# Mutating a minibinder against a DUF402 domain-containing protein

Target, a DUF402 domain-containing protein from Bacillota: MKRPVIFRKRFIPSEVIELKDDVLLYRDDAMLVTRWNTLKPRHDMAGGISLYLIDKGCKISRIHDAFGRFLHYYCDIIHTDYSAENDTYIFTDLLADVIVHRDNRYSVVDLDELADALEGSMIDTAVMCEALRSANRLLNSIDNGEFHSYTNLIERYVSM

Starting binder: HVETDEERRWREEQQRKKKILIDFAEELSEYDAEVAFDLLRLTPHPENASPAQRARIDSLMREAEREIRRDARGGGAAARALRRPDFYRRR

Co-folded model of the target and the binder:
Amino acid sequence: MKRPVIFRKRFIPSEVIELKDDVLLYRDDAMLVTRWNTLKPRHDMAGGISLYLIDKGCKISRIHDAFGRFLHYYCDIIHTDYSAENDTYIFTDLLADVIVHRDNRYSVVDLDELADALEGSMIDTAVMCEALRSANRLLNSIDNGEFHSYTNLIERYVSM
Amino acid sequence: HVETDEERRWREEQQRKKKILIDFAEELSEYDAEVAFDLLRLTPHPENASPAQRARIDSLMREAEREIRRDARGGGAAARALRRPDFYRRR
């Protein structure tokens, strides 16, 4: 399978970064699976495996620490732009994140950053509505058990 | 326990950010009650909201619920959104 060019775009801080070192594990029109390590060690996170659910507007990452131990799933709400001409994905983080623990408890994080983006006029109403609908869809998947089908898929790649 | 200056600043900043989100949800309710409801129910850290803010969130959520029901004429996709869990009922 051909590896696309992949960018991550954020509003806070404002940046666009090419994810040159992410290893492509799977690709189709609906999803990507990648493996990555952090460039800077953090005291709890060292890397992960990410499932991009393009049609669902989210990315689910299985996070591990420096000793390879599972920490949690970190879910980003994203907007996807794809250029077929350049085989390039731009994934824009939409400022709403969800942490899902092994026992299926979850926390919505970084919604406070959405307030900052609104205050600074960095994001328009259409993008905000997209983010909220995608976050709600993700939370419903956790509550109704559909989330386990996504994490089961990610877990297939842990030993690869 | 006596709140430190650092704790007070953090709490006040959280309340300021909640006001921005609540004000925005109120604006959204005129155009899309379902999205306004979603913003209000997903706003984290209800323990950091002032009592006045919690009351305002509850009032706006009730108003959004009424508009969702009116538009859906009962039983549509919007009516199903009202049955979803939220932070302010789980905490």

All structures and binding effects here are model predictions, and experiments might show something different.

## I to R at position 20

In the binder's first helix, I20 rested against the target's A115, L118 and E119. Mutating it to R was predicted to be severely damaging. The mutant had no reliable placement on the target. Although arginine could in principle pair with E119, its charge probably suited the nonpolar A115 and L118 poorly.

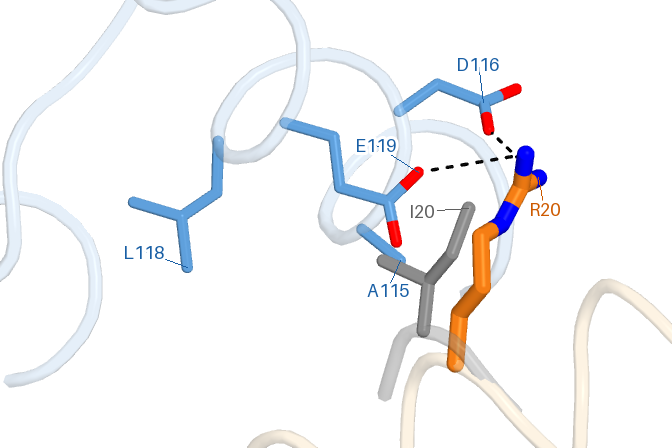
I to R at binder position 20, with the old side chain gray, the new one orange, and target residues A115, D116, L118 and E119 blue. The close-ups each come from a single predicted structure, whose polar contacts are dashed; the description keeps to bonds found in a majority of the models.

## L to N at position 21 and R to Y at position 91

Binder L21, also in the first helix, touched the target's L111, L114 and A115, while the terminal R91 had no lasting contact. The pair was computed to be highly unfavorable, and no dependable complex emerged. A polar amide among hydrophobic groups is the likelier cause, though the mutations were not separated.

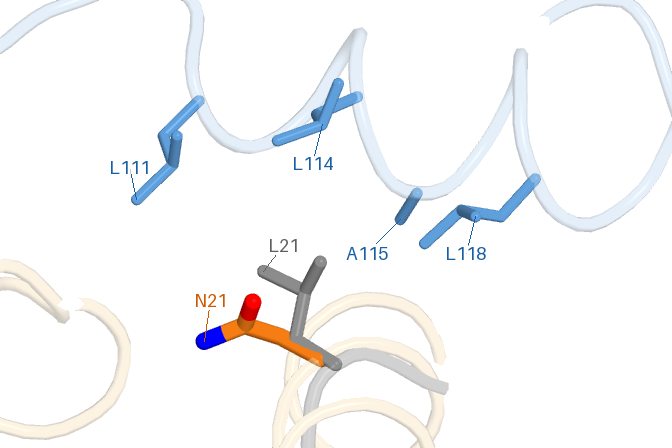
L to N at position 21, overlaid on the earlier pose, with target L111, L114, A115 and L118.

## L to M at position 21 and L to G at position 42

This mutant changed the same L21 along with second-helix L42, which met target L139. It was expected to be a far weaker binder, and its position was uncertain. Methionine stays hydrophobic, whereas glycine removes a side chain and tends to destabilize helices, so suspicion falls more on position 42.

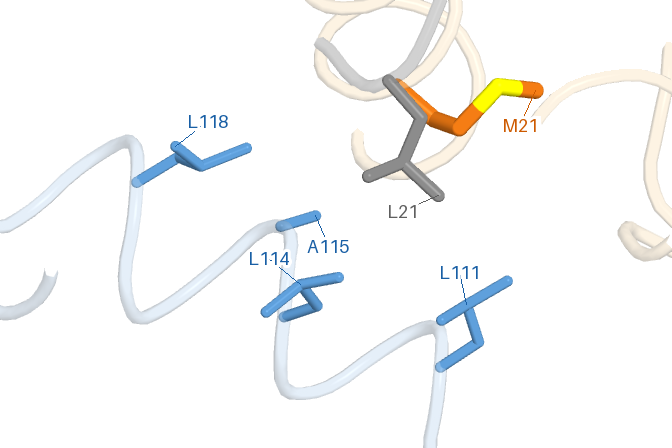
L to M at position 21, overlaid on the earlier pose, with target L111, L114, A115 and L118.

## T to I at position 43 and R to N at position 80

Binder loop residue T43 only grazed target L111, and R80 in the fourth helix made no consistent contact. Together the mutations were predicted to be beneficial, and this mutant became the current lead.

I43 settled against L111, while N80 stayed off the interface. Binder K17 gained a salt bridge to target D112, and binder R41 a hydrogen bond to target N140. Replacing a hydroxyl with hydrocarbon beside a leucine plausibly helped, but neither mutation was tested alone.

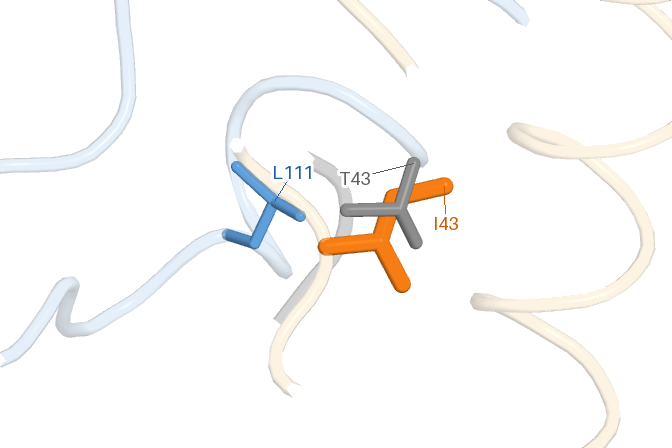
T to I at position 43, with target L111.

## R to M at position 16 and I to E at position 20

In the current lead's first helix, R16 formed a salt bridge with target E119, which I20 also touched. The prediction for this pair was strongly deleterious. No binding arrangement could be trusted, perhaps because the mutations removed a positive partner of E119 and put a negative charge beside it.

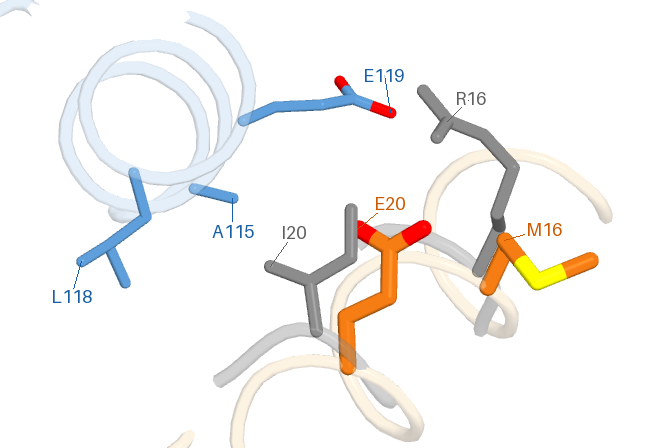
I to E at position 20 and R to M at position 16, overlaid on the earlier pose, with target A115, L118 and E119.

## F to L at position 24

The ring of binder F24 reached from the first helix to target L118 and M128. Leucine was computed to be unfavorable, though less drastically than the preceding pair. The binder's placement became uncertain. Since leucine is also hydrophobic, its shorter reach or branched shape was probably at fault.

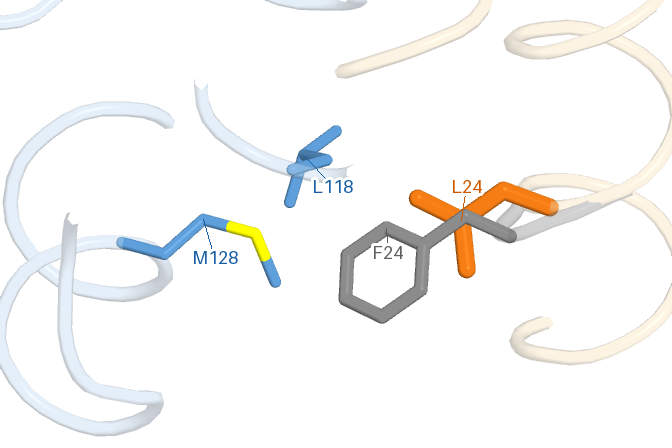
F to L at position 24, with target L118 and M128.

## D to M at position 32 and L to D at position 39

Binder D32, in a loop, brushed target R133, and second-helix L39 lay against target L132. A much weaker binder was expected from these mutations, and no credible complex was obtained. Burying a carboxylate against leucine is usually costly, and losing the acid near R133 may have added to the penalty.

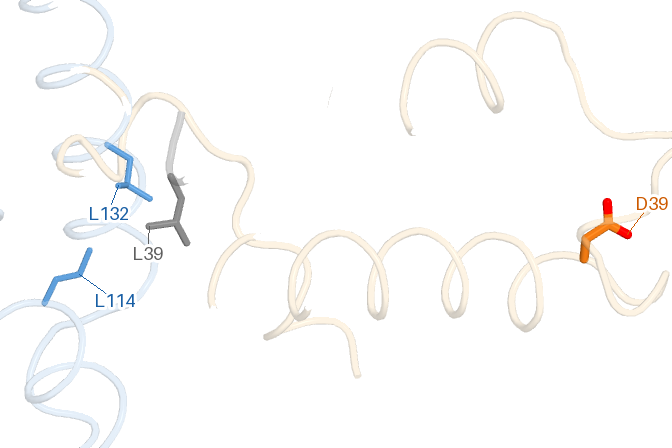
L to D at position 39, overlaid on the earlier pose, with target L114 and L132.

## L to Y at position 39 and R to H at position 41

Binder L39 touched target L132. Nearby, binder R41 hydrogen-bonded to the target's N136 and N140, contacted L139 and formed a salt bridge with D143. The double mutation was predicted to be neutral and was not kept.

Y39 still met L132, but H41 had no lasting contact. The binder shifted, bringing its E27 to target T125 and its L28 to L132, while its D38 left N136. The new contacts may have offset the lost arginine network.

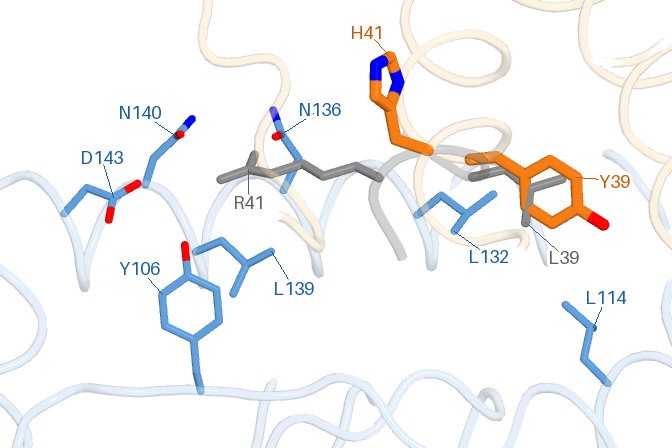
R to H at position 41 and L to Y at position 39, with target Y106, L114, L132, N136, L139, N140 and D143.

## R to E at position 16 and L to P at position 42

Binder R16 paired with target E119, and binder L42 sat against target A135. These mutations were predicted to be very damaging, leaving no well-defined complex. Either could explain it: glutamate would repel E119, and proline, lacking a backbone NH, disrupts helices.

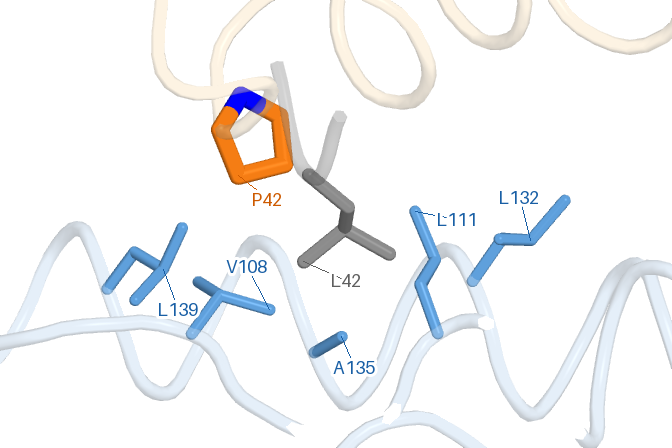
L to P at position 42, overlaid on the earlier pose, with target V108, L111, L132, A135 and L139.

## D to Y at position 38

D38, in the binder's second helix, touched target L132 and N136 and hydrogen-bonded to the latter. Tyrosine was predicted to be advantageous and joined the current lead.

Y38 lay across L132, R133 and N136, without the hydrogen bond, while binder F24 lost touch with target M128. A broad ring probably covered this stretch of target helix better than a small acid could.

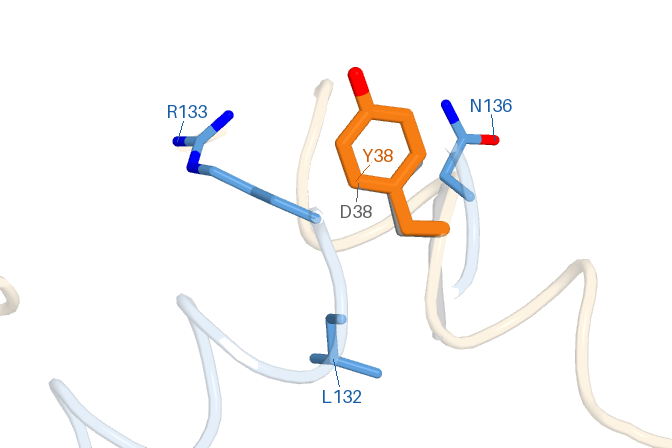
D to Y at position 38, with target L132, R133 and N136.

## F to S at position 87

F87, in the binder's C-terminal loop, contacted target T125 in the current lead. Serine was predicted to be tolerated, with no clear gain, so the lead stayed unchanged. S87 made no persistent contact, and the binder moved so that its F24 regained target M128. The ring at position 87 seemed dispensable.

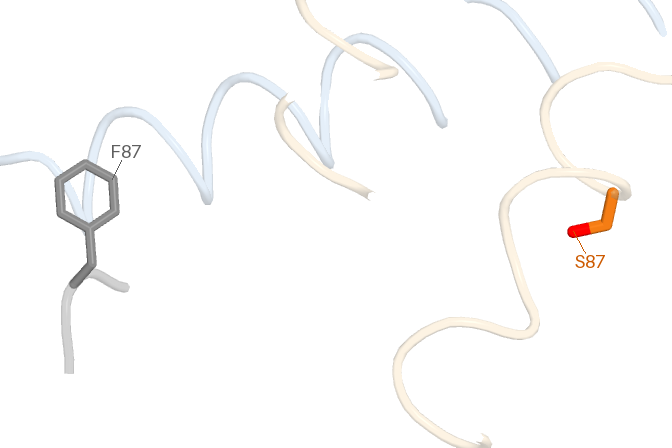
F to S at position 87, with the old binder overlaid on the new pose and no target residue near enough to draw.

## K to I at position 18 and F to M at position 24

Within the binder's first helix, K18 had no regular target partner, and F24 touched L118. This combination was computed to be favorable and became the current lead.

I18 remained off the interface, but M24 reached the target's A115, L118, E119 and M128. As the binder shifted, its L21 met target D112 and its L39 met L111. There were apparent costs: binder R16 and K17 lost their salt bridges to E119 and D116, K17 left A115, and binder E27 approached the like-charged E119. Long, flexible methionine may fit where branched leucine did not, although a contribution from I18 cannot be excluded.

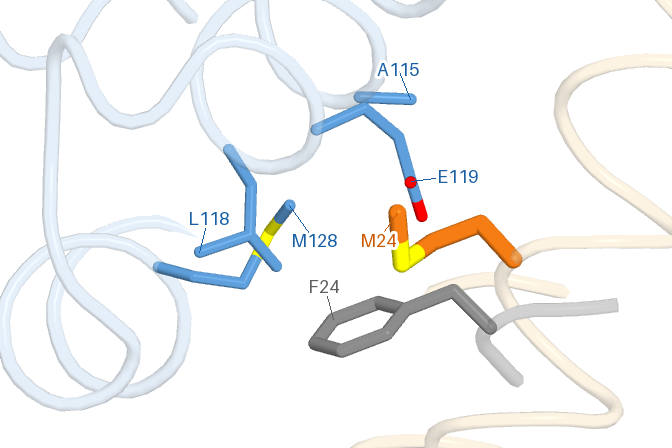
F to M at position 24, with target A115, L118, E119 and M128.

## Y to D at position 38

Binder Y38 covered target L132, R133 and N136. Restoring aspartate was predicted to be strongly deleterious.

D38 contacted only N136, with a hydrogen bond involving the backbone. Binder V35 lost target L132, and binder L42 picked up N136. This single mutation supported the inference that covering the surface mattered more here than a hydrogen bond.

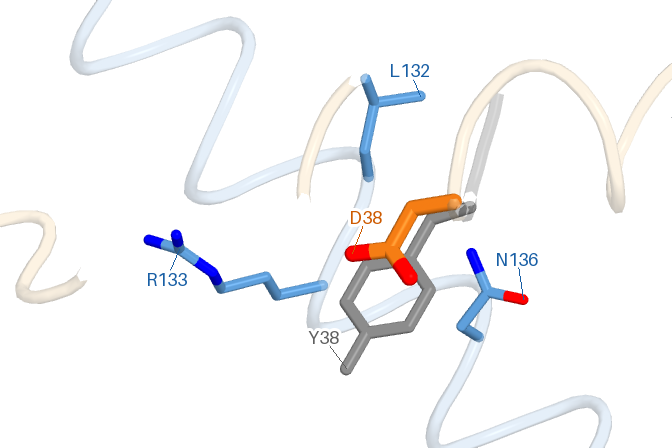
Y to D at position 38, with target L132, R133 and N136.

## Y to D at position 38 and R to G at position 73

The ring over target L132, R133 and N136 was again removed, this time along with binder R73, a third-helix residue with no stable target contact. The mutant was expected to be a much weaker binder. D38 again touched and hydrogen-bonded to N136 alone, and G73 found no partner. Losing tyrosine was probably enough to explain the result.

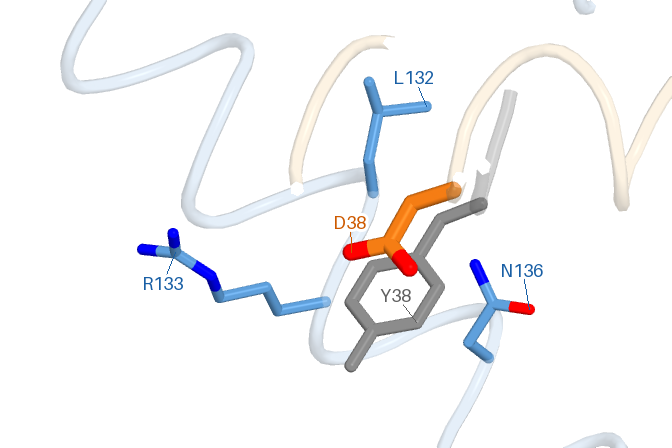
Y to D at position 38 in the double mutant, with target L132, R133 and N136.

## W to F at position 10 and V to L at position 35

W10, in the binder's first helix, had no sustained target contact, while second-helix V35 nestled against target C129, L132 and R133. Computationally, the pair was highly unfavorable.

F10 stayed off the interface and L35 kept the same partners, but the binder moved. Its M24 lost target A115 and E119, its I20 and L21 gained A115, and its K17 formed a salt bridge with D112. Binder E27 drew away from E119. The larger leucine may have displaced the binder, but these contacts do not explain so large a penalty.

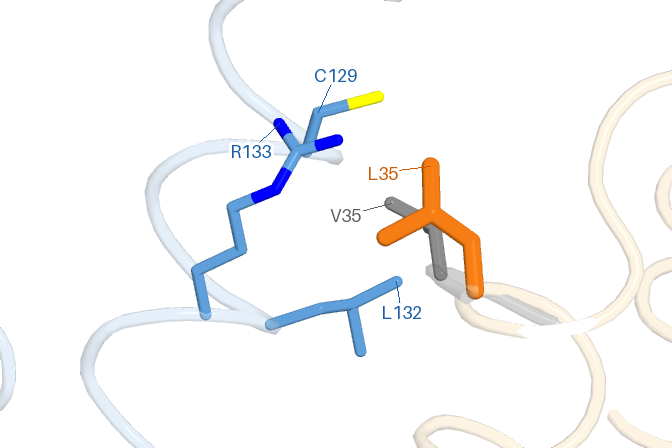
V to L at position 35, with target C129, L132 and R133.

## E to T at position 27 and L to I at position 42

Binder E27, in the first helix, sat near the like-charged target E119, and binder L42 touched target L132, A135 and L139. The mutations were predicted to be deleterious, though not severely, and were not kept.

T27 made no lasting contact, and I42 held L139 but exchanged L132 and A135 for L111. In the shifted complex, binder L21, Y38 and P44 lost target D112, L132 and V108 respectively, while F87 gained L139. Isoleucine's branching near the backbone may have disturbed the fit enough to outweigh any relief from repulsion.

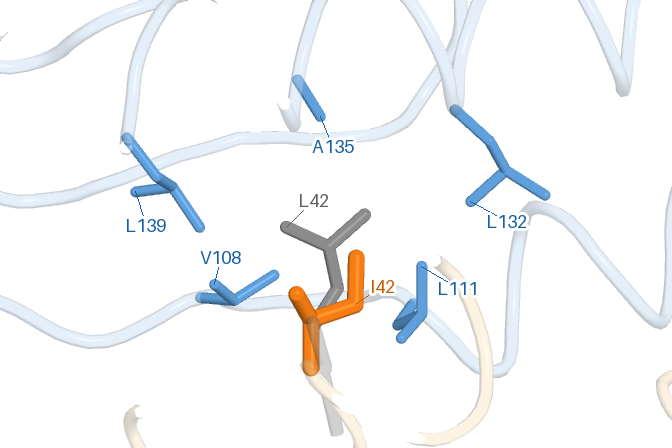
L to I at position 42, with target V108, L111, L132, A135 and L139.

## What the predictions favor against this target

The best design carried K to I at position 18, F to M at 24, D to Y at 38, T to I at 43 and R to N at 80. It was expected to be a far stronger binder than the start, with a confidently modelled interface.

Final binder: HVETDEERRWREEQQRKIKILIDMAEELSEYDAEVAFYLLRLIPHPENASPAQRARIDSLMREAEREIRRDARGGGAAANALRRPDFYRRR

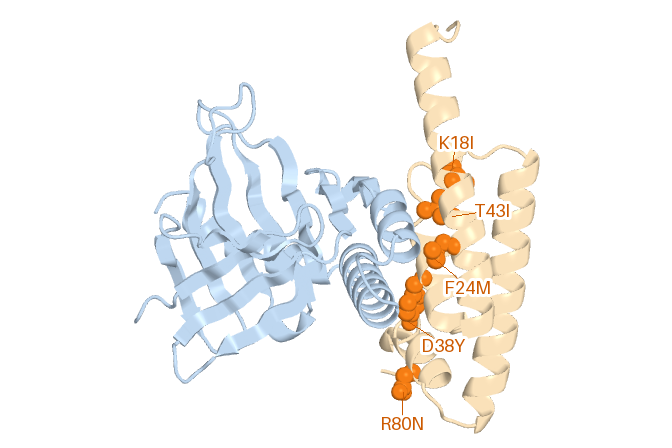
The final complex, with the target pale blue, the binder pale orange and the mutated side chains as orange spheres.

The predictions favor hydrophobic coverage of the target's helices. Binder L21 met L111 and D112, and a long, flexible M24 reached A115, L118, E119 and M128. Binder V35, Y38, L39 and L42 surrounded target L132, with the clearest evidence for tyrosine over aspartate at 38. Position 39 accepted tyrosine in one double mutant, whereas mutants replacing V35 or L42 all fared worse, always alongside another mutation.

At the edges, binder Y31 met target T125 and C129, and P44 met V108 and L111. Binder D32 and E34 paired with target R133, and binder R41 engaged N136, L139, N140 and D143, though that network appeared replaceable.

The predictions argue against arginine at binder position 20, leucine at 24 and aspartate at 38. Less directly, they discourage acids at 16, 20 and 39, asparagine at 21, and glycine or proline at 42.